Designing a minibinder against a DUF2913 family protein

The target was a DUF2913 family protein from Vibrio nigripulchritudo, possibly a single domain of it: MSPRRELSYHQTLSELVCHALLHLLSHVSMRSRFVPTATRNDILVKYLKPRLRDPALSSVKKDIKSMIATGRHSTGNLERKLYAIQDLAAKAVARPMDKLCSVLEHLQQHNGIDSQVFSQGKLPKPNVVYLMESDIETTVASFVSGSSPIPLLVTPSSVNAVTSSLEKLGGVSVKMKGPLPQYELERLDLHL

The starting design was a 64-residue minibinder: METLSELEEALLEKARRLRDSPRLSRQLKRSFWEAISRAVDEYADELSDEAIEEVAREIKEFER

Folding the sequences together gives this model.
Amino acid sequence: MSPRRELSYHQTLSELVCHALLHLLSHVSMRSRFVPTATRNDILVKYLKPRLRDPALSSVKKDIKSMIATGRHSTGNLERKLYAIQDLAAKAVARPMDKLCSVLEHLQQHNGIDSQVFSQGKLPKPNVVYLMESDIETTVASFVSGSSPIPLLVTPSSVNAVTSSLEKLGGVSVKMKGPLPQYELERLDLHL
Amino acid sequence: METLSELEEALLEKARRLRDSPRLSRQLKRSFWEAISRAVDEYADELSDEAIEEVAREIKEFER
């Protein structure tokens, strides 16, 4: 799956919200008077309504309808809703690569366990975690955490050290997937 | 004030994460940088010229 497809909904929503908030701020930041919530809602609703017909925003059409409904409610605060959506969208674009790098650094820093790209032509070493180049590509391209485990390949003698270290780290889990005898390695699946 | 897209922020954050990862091997970091470069190429139409140049600068510093 291309990274553009995985990011499309969350990126589209985040960009919409950002542009709407910038639109609001451009209209109110030059005023010497405080602009009340109802007026802020009206500015935002006027920005959002034409976007219901924008084909590029079809993936977020339900979200736009919900925003407009909030802005039309007599006690609604659409600006606050947009900031909340922005925060959630940023979390949904969680960065599996950042988490993976943190895991690999933890292993190196606390256990002296290095990480390398797997190469079929080389004998694997103890105390090294190997990653397939294709899994590195997938991790870099992924903007949504938790969808696929990341295979870690280690010598059998290193399995206990790696699994123990990751259990202490927390916030991740690892599952044994079994031997790859043709490579003299064990596969561990890291779930971020 | 200008706002970066979430895609630009995500790619720039990946580049910065590698810059700030001294404990990862150079071989592994090279593979990550190659993957980032390919992602920049795939998303080029959605990235600003400034974001592309920033990633290119980080790659050049790594190769130095």

All structures and binding effects here were computed, and none was measured.

Two binder helices and their connecting loop lay against the target. Helix 1 ran past the target's F143 and M97 toward the acidic D98 and E105. The loop reached across to the strand carrying S115, and helix 2 returned along I136, E137 and V140. Each round was compared with the template, meaning the best design up to that point.

1. The mutation L28Y replaced a helix 2 leucine that rested against the target's S115, L131 and I136. The predicted effect was strongly negative, and the template was kept. The variant could not be placed reliably on the target. Tyrosine may have been too bulky and polar for this largely hydrophobic spot.

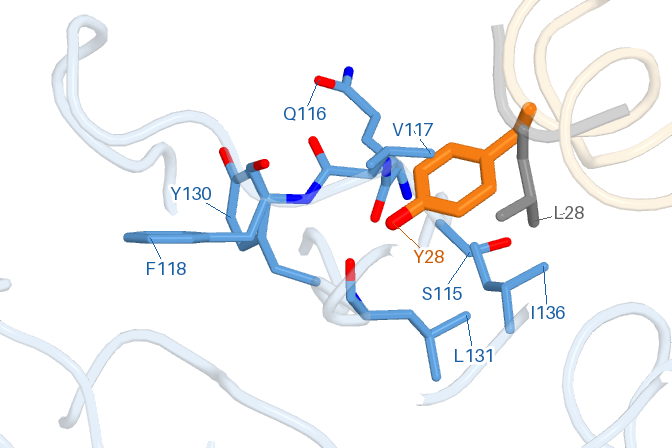
L28Y overlaid on the template's pose near the target's S115, L131 and I136, with the old side chain gray, the new one orange and target residues blue. Only one of the repeated predictions is pictured each time, with dashes for its possible hydrogen bonds; the text follows the consensus of the predictions, so the two can differ.

2. L28N exchanged the same leucine for a small amide. Computed binding went down sharply, leaving no dependable pose, and L28 stayed. Taken with tyrosine, this suggested a need for a nonpolar side chain of about leucine's size.

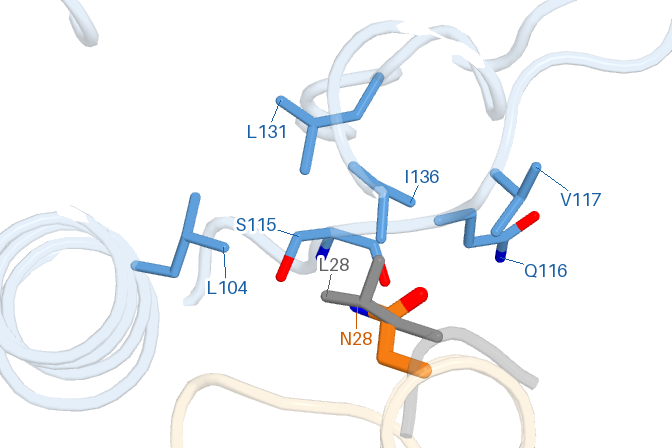
L28N overlaid on the template's pose near the target's S115, L131 and I136.

3. I36V removed one carbon from a helix 2 residue touching the target's M97 and V140. It was predicted to impair binding and was dropped. The new contacts were uncertain, but valine probably filled this hydrophobic patch less fully.

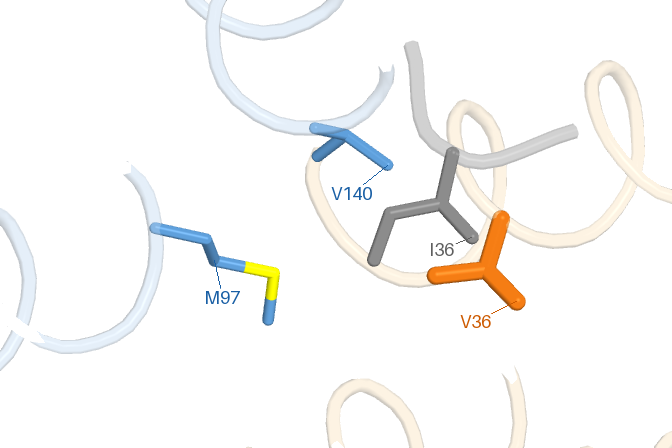
I36V with the target's M97 and V140.

4. K14M, I36A and R38E came together. In helix 1, K14 had lain along the target's M97, V140 and F143 and hydrogen-bonded to the V140 backbone. I36 had touched M97 and V140, while R38 in helix 2 had formed a salt bridge with E137. The set was expected to reduce affinity and was discarded. With no reliable pose, a lost hydrogen bond, a cavity and charge repulsion were all plausible causes.

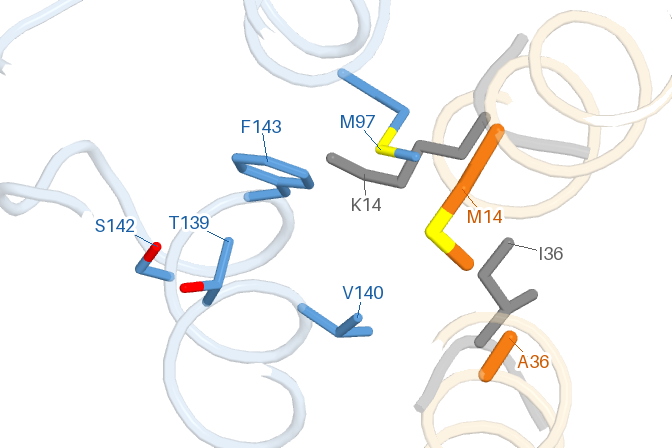
K14M and I36A near the target's M97, V140 and F143.

5. This round combined S25P, A35I and E42Y. The loop's S25 had hydrogen-bonded to the target's S115 backbone. In helix 2, A35 had sat against E137 and V140, and E42 had no consistent partner. The mutations were predicted to impair binding severely, so the template stood. Placement became uncertain. Proline lacks serine's hydrogen-bond donors and isoleucine needs more room than alanine, but neither could be singled out.

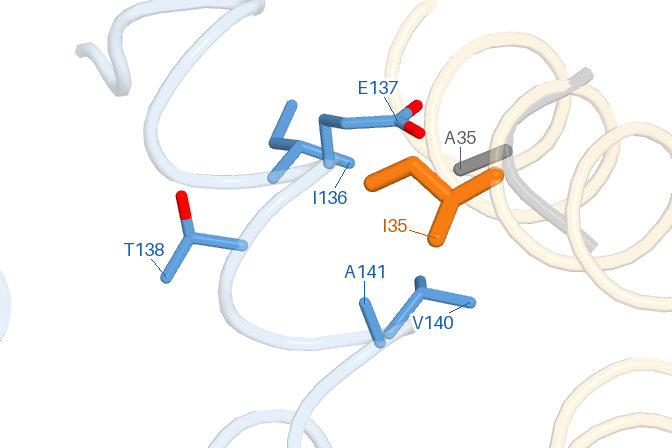
A35I overlaid on the template's pose near the target's E137 and V140.

6. L7E put an acid in helix 1 where leucine had leaned on the target's F143. The predicted effect was strongly negative, and the leucine was retained. No trustworthy pose emerged, perhaps because a carboxylate makes a poor partner for an aromatic face.

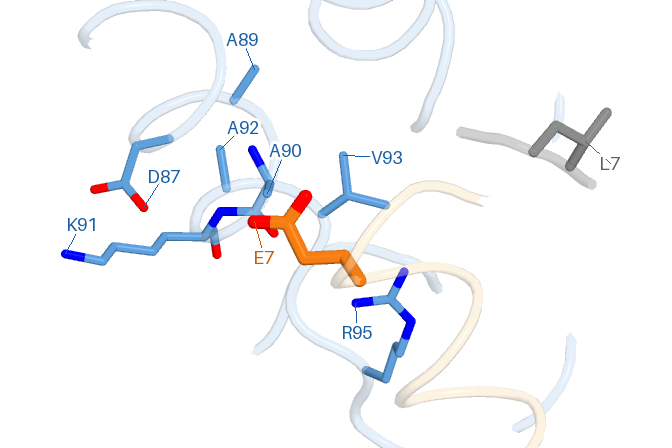
L7E overlaid on the template's pose, with the target's K91, V93 and R95 among the residues drawn.

7. S21R lengthened a loop residue that had hydrogen-bonded to the target's E105. Computed binding went down, and S21 stayed. The resulting contacts were unclear. Although arginine complements glutamate in charge, it may have been too long to replace serine's close hydrogen bond.

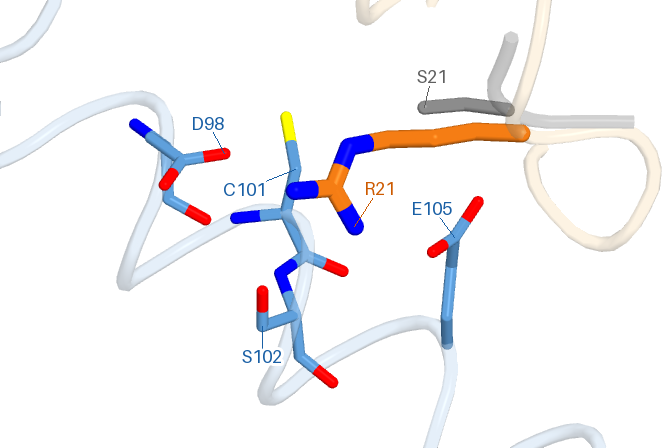
S21R overlaid on the template's pose near the target's D98, S102 and E105.

8. E46R reversed a charge in helix 2, where the glutamate had only grazed the target's R4. It was expected to reduce affinity and was not adopted. The pose was uncertain, but exchanging an acid for a base near R4 could have turned attraction into repulsion.

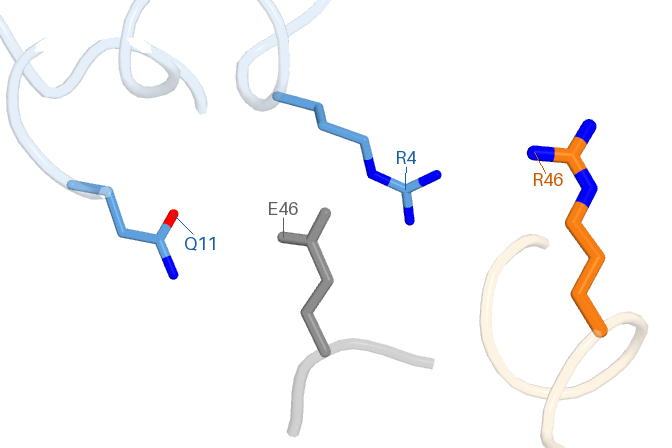
E46R overlaid on the template's pose near the target's R4 and Q11.

9. R17Y, R23L and A35K were made together. R17 in helix 1 had touched the target's C101, formed salt bridges with D98 and E105, and hydrogen-bonded to S102. The loop's R23 had lain against Q108 and Q109, and A35 against E137 and V140. Computed binding fell steeply, and all three were discarded. No dependable pose remained. Losing R17's polar network was a likely contributor, though the other mutations may have mattered too.

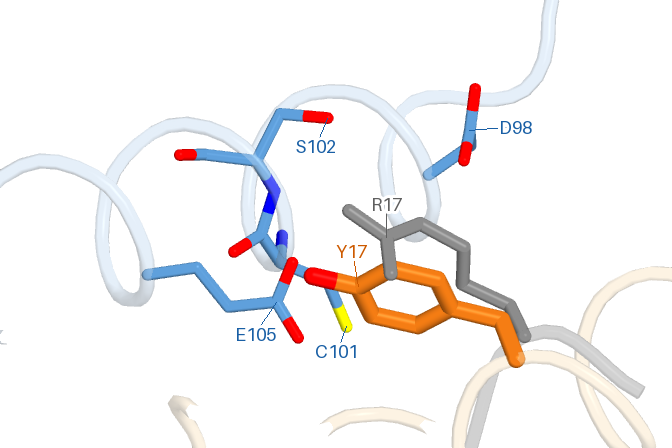
R17Y overlaid on the template's pose near the target's D98, C101, S102 and E105.

10. T3S removed a methyl group near the binder's N-terminus, where threonine had touched the target's C18. It was predicted to improve binding greatly, and this variant became the template. S3 had no lasting contact with the target, so its own contacts did not explain the gain.

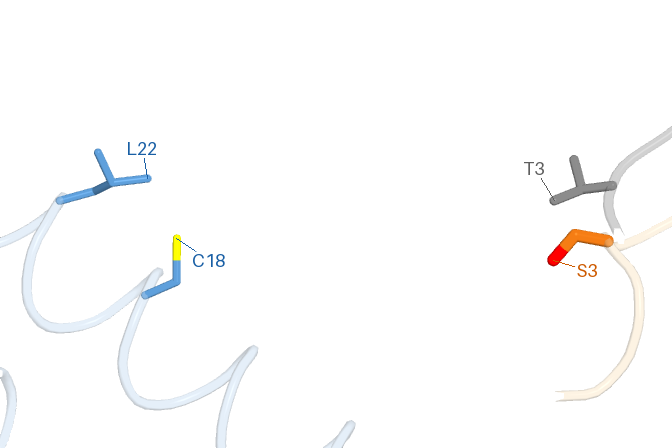
T3S with the target's C18 and L22.

11. R23W altered the loop arginine, which in the new template lay against the target's E105 and Q109 and hydrogen-bonded to Q109. The predicted effect was strongly negative, so R23 stayed. The variant could not be positioned reliably. This polar, acidic surface probably suited a flexible, positive side chain better than a hydrophobic one.

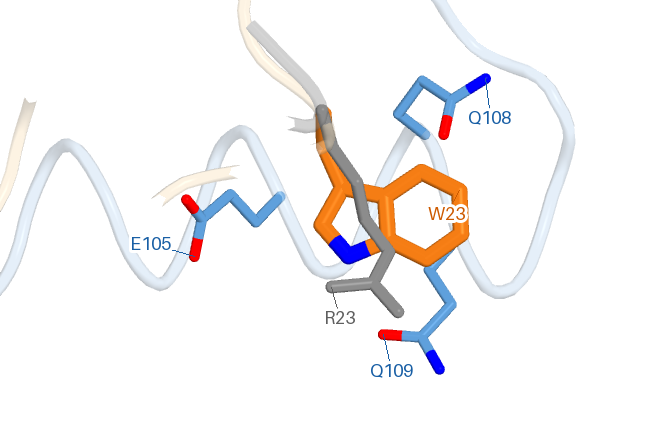
R23W overlaid on the template's pose near the target's E105, Q108 and Q109.

12. L7K placed a positive charge at the leucine touching the target's F143. It was expected to reduce affinity greatly and was dropped. Again the pose was uncertain. Since both charges had fared badly here, the position seemed to need a hydrophobic residue.

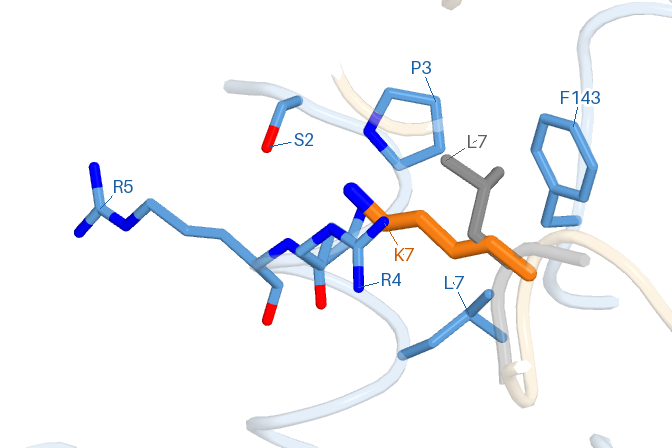
L7K overlaid on the template's pose near the target's R4, L7 and F143.

13. E46A truncated a glutamate that now lay against the target's R4, forming a salt bridge and a hydrogen bond from its own backbone. Computed binding dropped sharply, and E46 was kept. No reliable pose was found. Alanine and arginine both removed the negative charge, suggesting that pairing with R4 helped secure this end of helix 2.

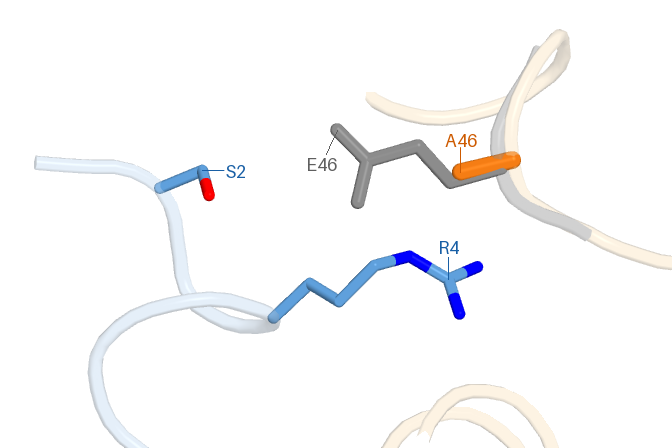
E46A overlaid on the template's pose near the target's S2 and R4.

14. P22F replaced a loop proline that just brushed the target's E105. It was expected to enhance affinity and was carried forward alongside T3S. F22 also made only slight contact with E105, but the binder's R23 gained a hydrogen bond to the target's Q108. The benefit may have come indirectly, through a small adjustment of the loop.

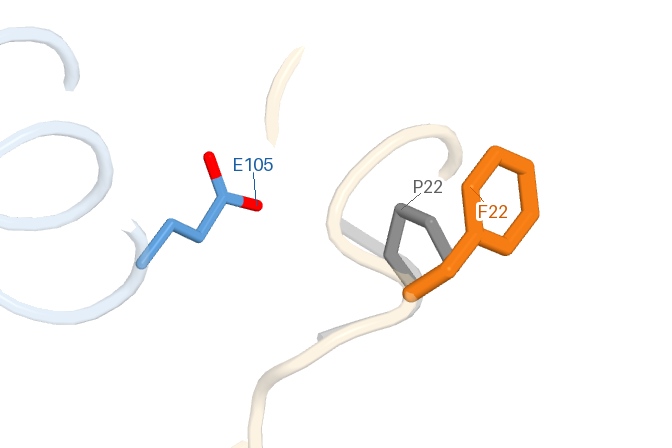
P22F with the target's E105.

15. S31A, E34R and A39L all lay in helix 2. S31 had skimmed the target's V117, E133 and I136, E34 had sat near the like-charged E133, and A39 had made no consistent contact. The predicted effect was positive, and all three entered the template. A31 settled against E133, R34 formed a salt bridge with it, and L39 reached V140, A141 and F143, while the binder's L11 lost contact with F143. Better charge pairing and added hydrophobic contact could both have helped, but their shares were not separated.

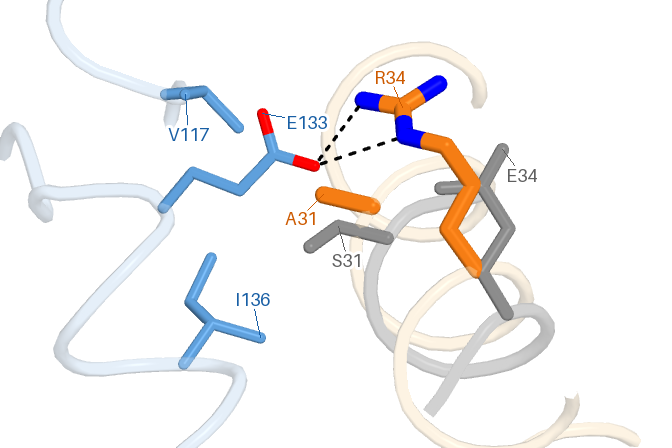
S31A and E34R with the target's V117, E133 and I136.

The best design overall carried T3S, P22F, S31A, E34R and A39L. It had a confidently modelled interface and was predicted to bind far better than the start: MESLSELEEALLEKARRLRDSFRLSRQLKRAFWRAISRLVDEYADELSDEAIEEVAREIKEFER

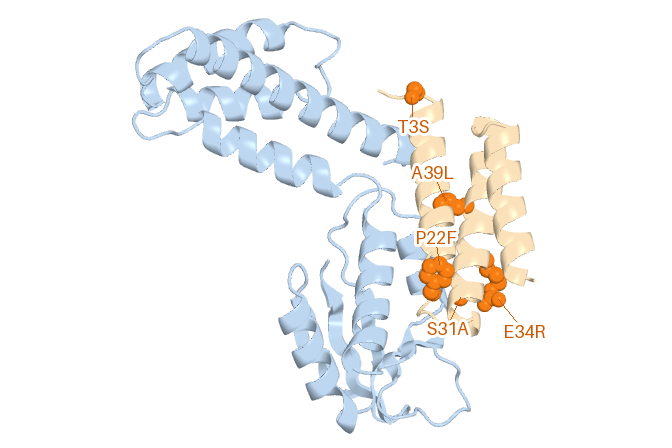
The final complex, with the target pale blue, the binder pale orange and the side chains that differ from the start as orange spheres.

The predictions favored hydrophobic coverage of the target's M97, V140 and F143, supplied by binder residues L7, L18, F32, I36 and L39, with K14 lying alongside and hydrogen-bonding to the target backbone. Leucine was preferred at binder position 28, beside the target's S115, where the binder's S25 and Q27 also bonded to the strand backbone.

Around this center, the predictions favored complementary charges and hydrogen bonds. The binder's R17 paired with the target's D98 and E105, R34 with E133, R38 with E137, and E46 with R4, while S21 bonded to E105 and R23 to Q108. Serine at binder position 3 and phenylalanine at 22 were favored despite little direct contact. The changes to avoid were a charge at 7, tyrosine or asparagine at 28, a smaller residue at 36, arginine at 21, tryptophan at 23 and loss of the acid at 46. Support for individual choices at 14, 17, 25, 31, 34, 35, 38 and 39 was less direct, because those positions were only changed in combination.